# Mutational analysis of a nanobody designed against a histidine phosphatase

The target is a histidine phosphatase from Alphaproteobacteria, and the sequence used here may represent one domain of the protein. The site is formed mainly by helices, with contributions from loops and a strand, and it mixes acidic and basic side chains with nonpolar surface.

Target sequence: MDRLILLRHGKAEADSDSGEDFDRRLAPRGIRESAEMAAQLADMGFRPDVALVSPAARTRGTWESAGPAFPGAETRLDDQLYHADSGTIRRAAQAAGQSCATVMVVGHNPGLQELTIQLLIEGSAPASLVARAQRHFPPAAAAVFLFDSNGRPHFDGLFFPER

The binder is a nanobody (VHH), numbered sequentially along its chain and not by an antibody scheme.

Starting sequence: QVQLVESGGALVQPGGSLRLSCAASGFISSINVMRWYRQAPGKEREWVAGIFSLGGFTSYEDSVEGRFTISRDDARNTVYLQMNSLKPEDTAVYYCAAVQWLGGPGDLFYWGQGTQVTVSS

Structure prediction before any mutation:
């Protein structure tokens, strides 16, 4: 794996028709911000070969809104990513990255925010950048890391939606 | 190696307030983040709030942001969850968790026993 893109799902509705968290859909803001973030990432050249997507309605909806920016990406729904911790997210991304260069994960906090912070610390990122990621990782936020030949992560971008 | 004991769960009226405590002991110097989770009957456990050991930054699940506040008292090794404007939907068993980031191996979790919060008129 040469590059990892971490994308938090867009803003979701507070409730679902079923009453289940798994079924909460994106709010209109979440749809818009997911598409805008994907367009920004694509313009920067941050395009996945594979997207690992949590099967929750809001993460699937995020990828549905984002996916048109990434027409070459393979989509993989992965049940383990639903509210996954940072270690689970990391292992899933590393496994996918054995067969491709760029992996995207579409998932949830706190696991995505914490994995971002862990990778910043491992790459010796400035304390101000670590603090920025600790302060918030809002819906539709994205973090990008490059991995060198030793597997050491290097920070490549942190993107928050506008407003 | 880390032990967590929650307290403060109670029955409260809608709109009321409650403060949960999580006392930590053992090898706590290695903990990267303390979290509150909750589990309503028949539902999956969900993350509520977290506080990082480094810098003391806090984070919240959207449904509780603005109503709940996570804080800590380093002298007492205790984490608090101040819950205001409580709703019937906040009814759950609340769990404290301590998380150690191990990098390559992943995360190591320590759990408390839980404390029941019931919001009912």
């Amino acid at each position: 794996m040469d590059r990892l893109i971490l994308l938090r799902h867009g803003k979701a509705e507070a409730d679902s028709d079923s009453g289940e968290d798994f079924d909460r859909r994106l709010a209109p803001r979440g749809i818009r911000e997911s598409a805008e973030m994907a367009a920004q990432l694509a313009d920067m050249g941050f395009r996945p070969d594979v997207a690992l997507v949590s099967p929750a309605a809001r993460t699937r909806g995020t990828w549905e809104s984002a996916g048109p920016a990434f027409p070459g990406a393979e989509t993989r729904l992965d049940d383990q990513l639903y509210h996954a911790d940072s270690g689970t997210i990391r292992r899933a991304a590393q496994a996918a990255g054995q067969s491709c260069a760029t992996v995207m994960v579409v998932g949830h906090n706190p696991g995505l925010q914490e994995l971002t912070i862990q990778l910043l610390i491992e790459g010796s990122a400035p304390a101000s950048l670590v603090a920025r990621a600790q302060r918030h990782f809002p819906p539709a936020a994205a973090a990008v890391f490059l991995f060198d030949s030793n597997g050491r992560p290097h920070f490549d971008g942190l993107f928050f939606p506008e407003r | 190696q880390v032990q967590l004991v929650e307290s403060g769960g109670a029955l409260v009226q809608p709109g009321g307030s409650l403060r949960l405590s999580c006392a930590a002991s053992g090898f706590i110097s290695s903990i990267n983040v303390m979290r509150w989770y909750r589990q309503a009957p028949g539902k999956e456990r969900e993350w509520v709030a977290g506080i990082f050991s480094l810098g003391g930054f806090t984070s919240y699940e959207d449904s509780v942001e603005g109503r709940f506040t996570i804080s800590r008292d380093d002298a007492r090794n205790t984490v608090y969850l101040q819950m205001n404007s409580l709703k019937p939907e906040d009814t759950a068993v609340y769990y404290c968790a301590a998380v150690q980031w191990l990098g390559g191996p992943g995360d190591l979790f320590y759990w408390g026993q839980g404390t029941q919060v019931t919001v009912s008129s």

None of these binders has been made or assayed, so every structure and every effect on binding is a prediction. In the starting model, binder R35 in CDR1 and W101 in CDR3 converge on target E114. CDR2 lies against helical residues that include target I117 and Q134, while CDR3 also reaches target D85, S86 and R91. Each candidate is compared with its parent, the best design up to that point.

## 1. Position 107

The first candidate mutates D to S at position 107 in CDR3, and predicted affinity decreases sharply. The parent's aspartate forms hydrogen bonds with target S86, including its backbone, while sitting close to the like charges of target D85 and E114. Serine only grazes S86. Because a probable repulsion disappears along with the hydrogen bonds, the contacts alone do not explain so large a loss. The starting design remains the parent.

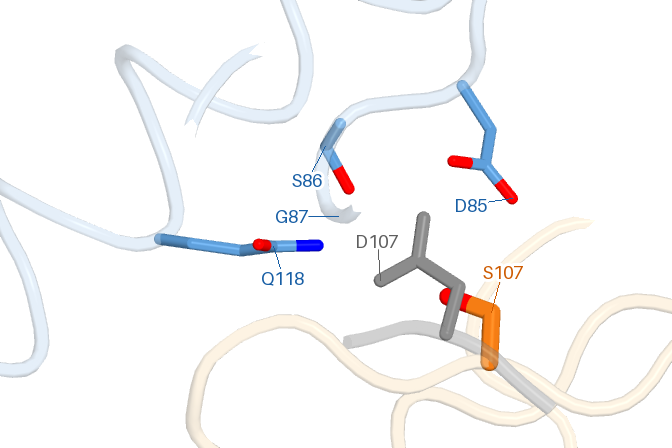
D to S at position 107, with the old side chain in gray, the new one in orange and target D85, S86, G87 and Q118 in blue. Each close-up shows one of several predicted models, with close polar atoms joined by dashes; some don't hold up in repeat predictions, and the text doesn't count them.

## 2. Positions 54 and 101

With L to T at position 54 in CDR2 and W to H at position 101 in CDR3, the candidate is expected to be a much weaker binder. In the parent, binder L54 hydrogen-bonds through its backbone to target Q134, and binder W101 hydrogen-bonds to target E114 while resting against E114, I117 and Q118. The candidate cannot be placed reliably on the target. Threonine retains the backbone groups, whereas histidine offers much less surface than tryptophan, so position 101 is the likelier cause, although neither mutation is isolated.

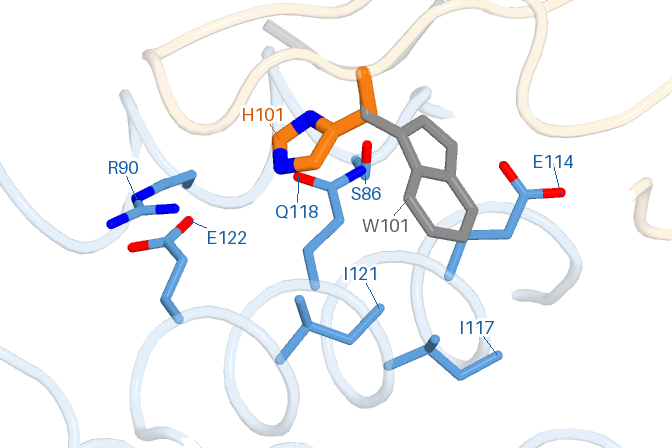
W to H at position 101, laid onto the parent's pose, with target residues including E114, I117, Q118 and I121.

## 3. Positions 54 and 57

This candidate combines L to S at position 54 with F to L at position 57, both in CDR2, and the modelled interaction gets far weaker. The parent's F57 ring lies across target A131, Q134 and R135, beside the backbone hydrogen bond from binder L54 to target Q134. No dependable binding arrangement emerges after the mutations. Shrinking both side chains may leave CDR2 poorly seated on the helix.

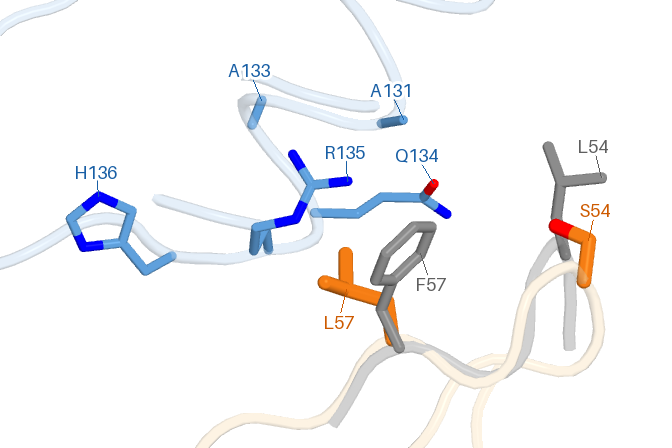
F to L at position 57 and L to S at position 54, laid onto the parent's pose near target A131, Q134 and R135.

## 4. Position 57

Mutating F to Y at position 57 increases predicted affinity. Tyrosine rests against target A131, Q134 and R135, just as phenylalanine does. It preserves the flat ring and adds a hydroxyl, which may suit a surface bordered by glutamine and arginine, but no new contact accounts for the gain. This candidate becomes the parent.

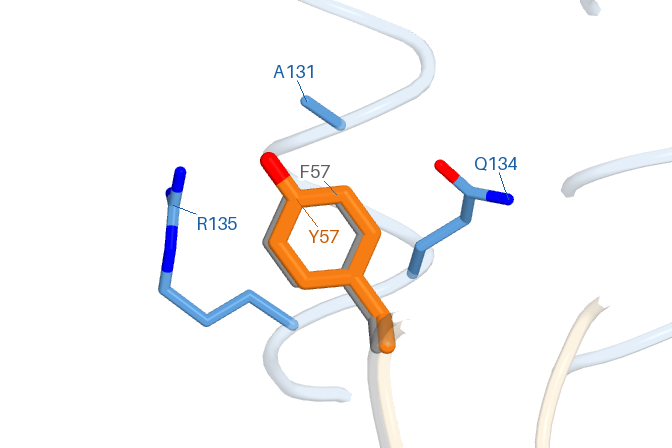
F to Y at position 57, beside target A131, Q134 and R135.

## 5. Position 103

The next mutation is G to S at position 103 in CDR3, which makes the modelled interaction much weaker. The glycine lightly brushes target R90, Q118 and E122, whereas serine holds no consistent contact with the target. Such marginal contacts hardly explain the result. Glycine permits backbone angles and close approaches that other residues disfavor, and the loop may depend on that freedom.

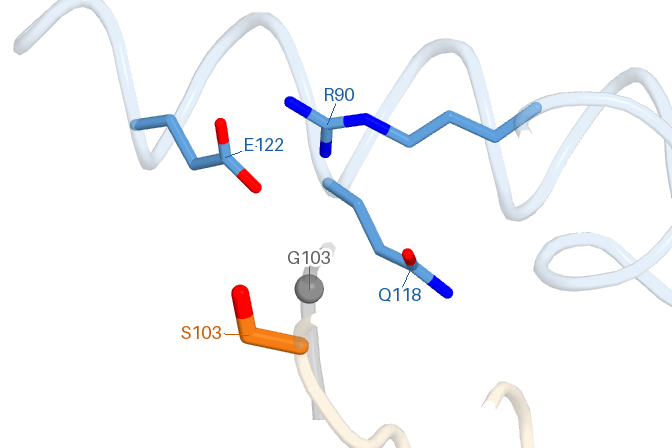
G to S at position 103, with target R90, Q118 and E122.

## 6. Positions 105 and 107

A candidate carrying P to A at position 105 and D to V at position 107, both in CDR3, is expected to be a stronger binder. Alanine keeps proline's backbone hydrogen bond to target R91 and also settles against target G87 and R90. The neighboring binder residue, G104, gains a backbone hydrogen bond to target R90. Valine gives up aspartate's hydrogen bonding to target S86 and only skims S86, G87 and Q118, but it removes a negative charge from the vicinity of target D85 and E114.

Releasing the proline constraint and relieving repulsion may together let the loop lie closer to the helix. Neither mutation can be credited alone, and candidate 1 suggests that removing the charge is not sufficient. Both are carried forward with Y57 in the new parent.

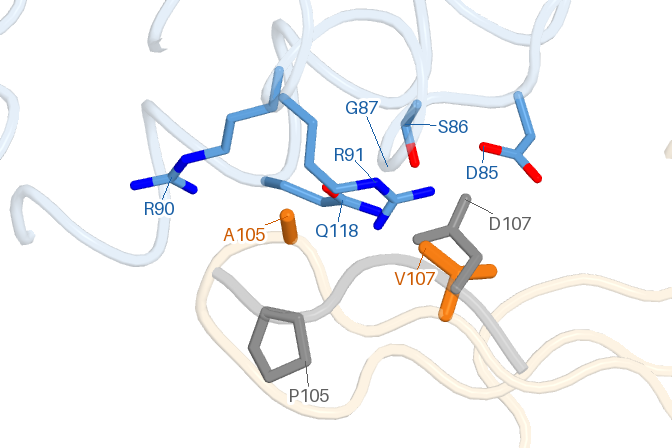
P to A at position 105 and D to V at position 107, among target D85, S86, G87, R90, R91 and Q118.

## 7. Position 57

After mutation of Y to L at position 57, predicted affinity decreases greatly. Leucine still meets target A131, Q134 and R135, but binder F52 loses its packing against target Q113. A branched aliphatic side chain may reach the same patch without supporting the rest of CDR2 as tyrosine does. The parent keeps Y57.

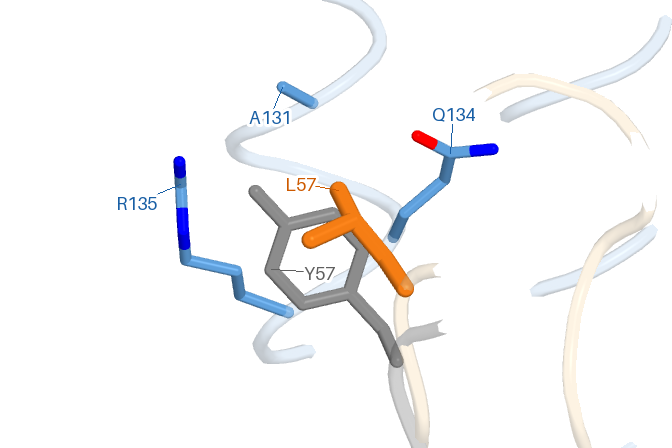
Y to L at position 57, against target A131, Q134 and R135.

## 8. Positions 35 and 57

Here R to K at position 35 in CDR1 accompanies Y to F at position 57, and the result is expected to be a far weaker binder. The parent's R35 lies against target P110 and forms a salt bridge with target E114, while its Y57 covers the patch around target Q134. The candidate has no trustworthy pose. Lysine keeps the charge but lacks arginine's planar, hydrogen-bonding guanidinium group, which may matter here. The other mutation, however, reverses the gain of candidate 4 and may share responsibility.

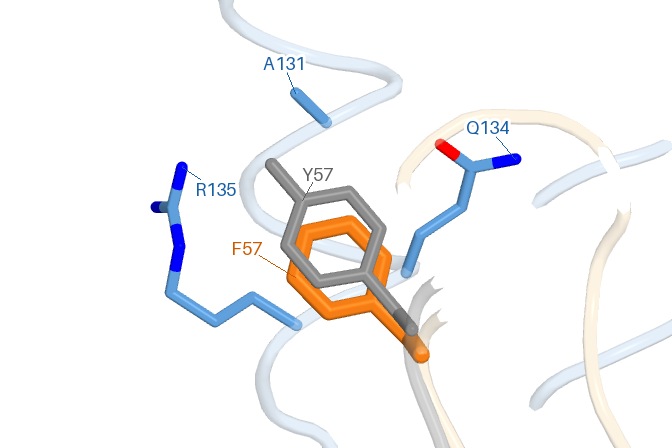
Y to F at position 57, with target A131, Q134 and R135.

## 9. Positions 57 and 104

Pairing Y to L at position 57 with G to D at position 104 makes the modelled interaction far weaker. Leucine contacts target A131 and Q134 but no longer R135, and binder F52 again leaves target Q113. In CDR3, aspartate loses glycine's backbone hydrogen bond to target R90 and scarcely reaches that residue despite their opposite charges. Binder A105 also stops packing against target G87 and R90. A salt bridge gained between binder D62 and target K11 does not compensate. Since the leucine is already costly alone, the aspartate's share is uncertain.

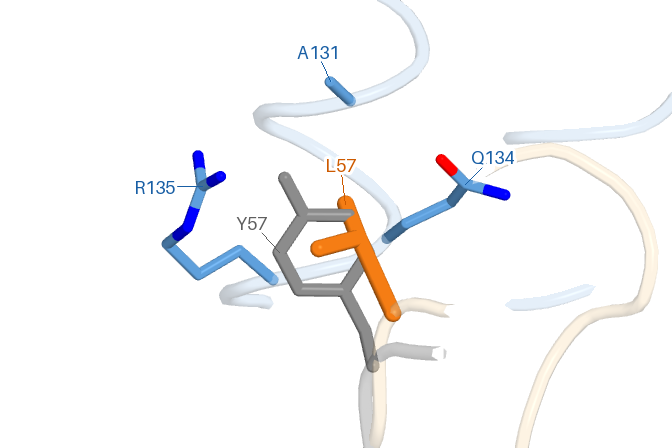
Y to L at position 57, near target A131, Q134 and R135.

## 10. Position 35

The single mutation R to I at position 35 produces a large decrease in predicted affinity. Arginine provides packing against target P110 and the salt bridge to target E114, and with isoleucine the binder finds no reliable placement. A short, branched, uncharged side chain cannot pair with glutamate, which suggests that arginine's reach and charge help anchor the complex.

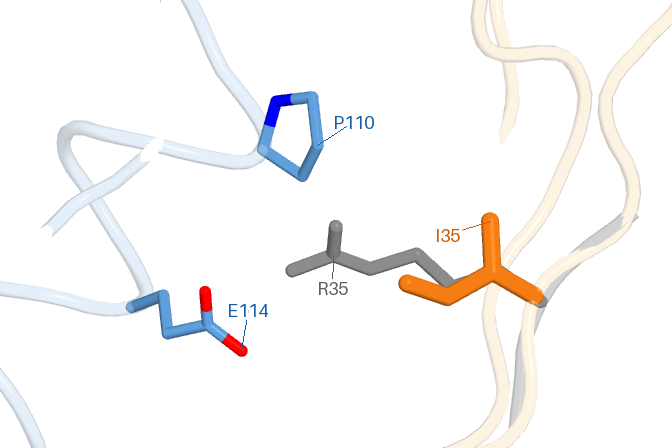
R to I at position 35, laid onto the parent's pose beside target P110 and E114.

## 11. Positions 35 and 105

With R to A at position 35 and A to D at position 105, the modelled interaction gets much weaker. Binder A35 makes no lasting target contact, so the links to target P110 and E114 are gone. The nanobody adopts a different pose, in which its residue 105 leaves target G87, R90 and R91 to pack against target R135 and form a salt bridge with it. That ion pair belongs to a rearranged complex and does not appear to replace the original contacts.

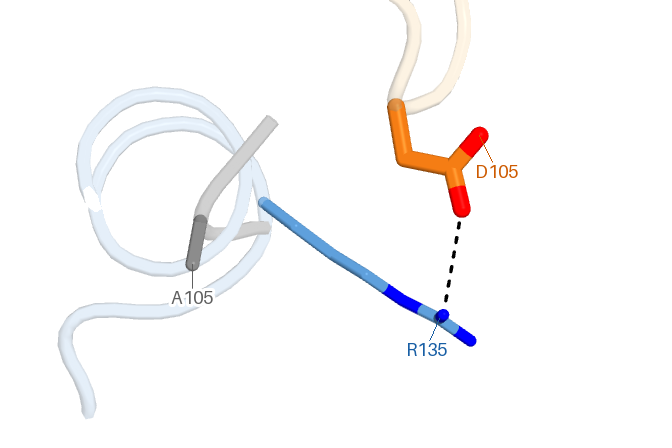
A to D at position 105 near target R135, with the parent laid onto the new pose.

## 12. Positions 57 and 101

This candidate introduces Y to R at position 57 and W to S at position 101, and predicted affinity decreases steeply. It removes both the ring covering target A131, Q134 and R135 and the indole engaging target E114, I117 and Q118, and no credible pose is obtained. Serine is probably too small to replace tryptophan, and the new arginine could be repelled by target R135, but these effects cannot be separated.

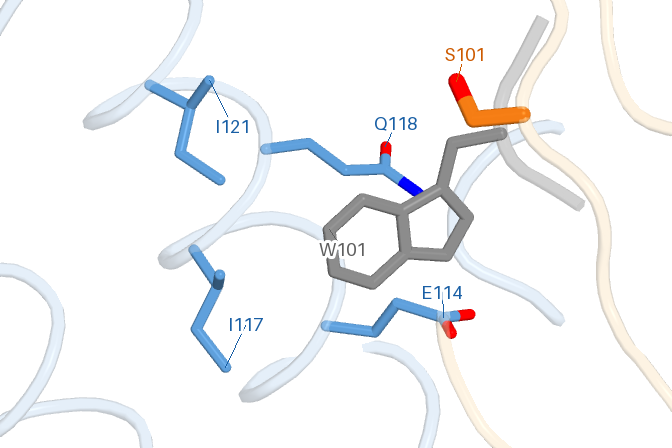
W to S at position 101, laid onto the parent's pose with target E114, I117, Q118 and I121.

## 13. Positions 99 and 109

The CDR3 mutations V to R at position 99 and F to H at position 109 give a candidate expected to be a much weaker binder. In the parent, V99 is in slight contact with target E114, and F109 rests on target D85. Arginine and histidine might seem suited to these acidic neighbors, yet the complex cannot be modelled with confidence. Arginine may be too bulky for valine's place, or the loop may need the nonpolar phenyl ring.

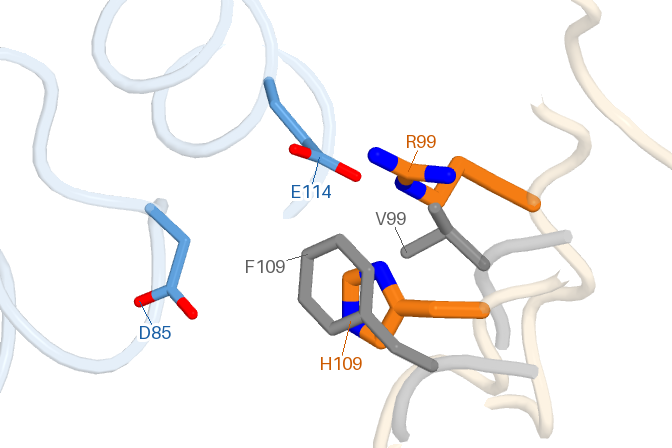
V to R at position 99 and F to H at position 109, with target D85 and E114.

## 14. Positions 35 and 107

When R to Y at position 35 is combined with V to Q at position 107, predicted affinity decreases by a wide margin. Tyrosine lies against target P110 and E114, replacing the salt bridge to E114 with a hydrogen bond. Glutamine hydrogen-bonds to target D85 and S86, where valine makes only glancing contacts. Binder E44 and W101 gain packing against target Y82 and I121, respectively, while binder A105 loses target G87. The added contacts do not explain the outcome, and the lost charge pair may outweigh them.

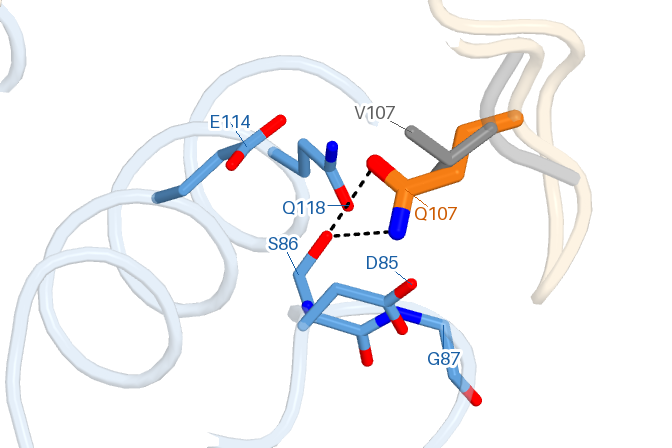
V to Q at position 107, among target D85, S86, G87, E114 and Q118.

## 15. Positions 57 and 105

Mutating Y to F at position 57 and A to F at position 105 leaves the modelled interaction far weaker. Binder F57 retains target A131, Q134 and R135, although binder F52 loses target Q113. Binder F105 keeps the backbone hydrogen bond to target R91 and lies along R90, R91 and Q94, but no longer against G87. A large ring may prevent the close approach that alanine allows, though the lost tyrosine hydroxyl may also contribute.

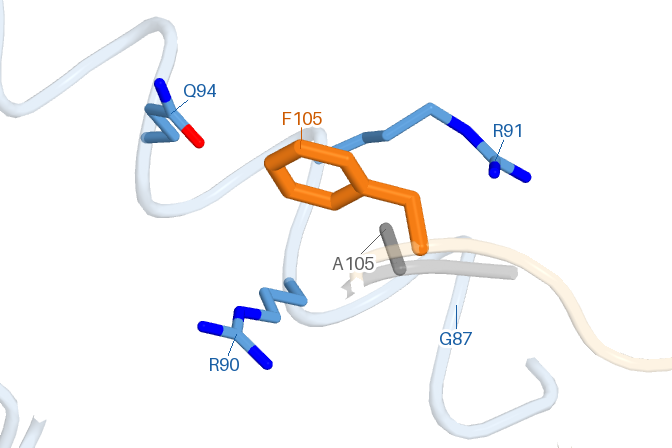
A to F at position 105, beside target G87, R90, R91 and Q94.

## 16. Positions 57 and 107

With Y to F at position 57 and V to T at position 107, the candidate is expected to be a much weaker binder. Phenylalanine keeps tyrosine's packing partners, and threonine lightly touches target D85 in addition to S86, G87 and Q118. The clearer differences lie elsewhere, as binder F52 loses target Q113 and binder A105 loses target G87. Small shifts in both loops may add up, but the contacts only partly explain the size of the loss.

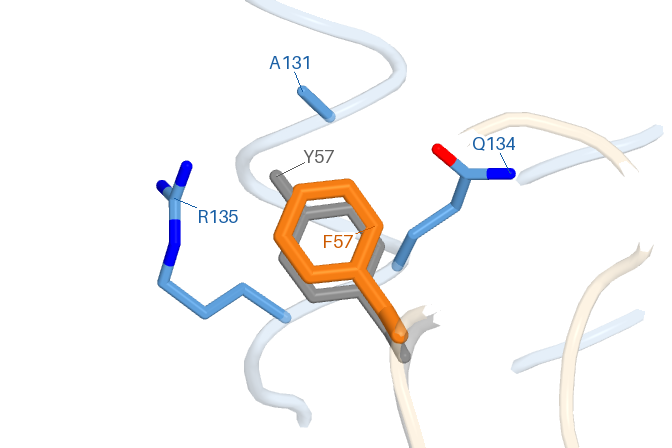
Y to F at position 57, alongside target A131, Q134 and R135.

## The resulting design and the preferences of the site

The best design is candidate 6, which carries F to Y at position 57, P to A at position 105 and D to V at position 107. It is expected to be a much stronger binder than the starting nanobody, and its interface is predicted with confidence.

Final sequence: QVQLVESGGALVQPGGSLRLSCAASGFISSINVMRWYRQAPGKEREWVAGIFSLGGYTSYEDSVEGRFTISRDDARNTVYLQMNSLKPEDTAVYYCAAVQWLGGAGVLFYWGQGTQVTVSS

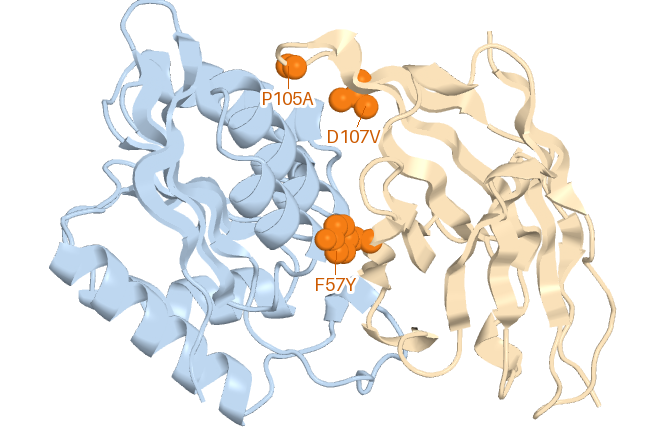
The whole final complex, with the target in pale blue, the binder in pale orange and the mutated side chains Y57, A105 and V107 as orange spheres.

The predictions favor a binder that engages target E114 with arginine at position 35 and tryptophan at position 101, combining a salt bridge and a hydrogen bond with packing against target P110, I117 and Q118. The evidence is more direct for the arginine, since the tryptophan is never mutated alone. In CDR2, they favor tyrosine at position 57 against target A131, Q134 and R135, supported by binder F52 and the backbone of L54. The framework adds packing from W47 to target P110 and salt bridges from K43, E61 and D62 to target E20, R24 and R8, respectively, although no mutation probes these.

In CDR3, the predictions favor small residues near target G87, R90 and R91, namely glycine at positions 103 and 104 and alanine at 105. That alanine is favored together with valine at 107, while phenylalanine at 109 covers target D85. The models argue against replacing binder R35, placing leucine at 57, or introducing serine alone at 103 or 107. On the less certain evidence of paired mutations, they also disfavor shrinking binder W101 and adding charge or bulk at positions 99, 104 and 105.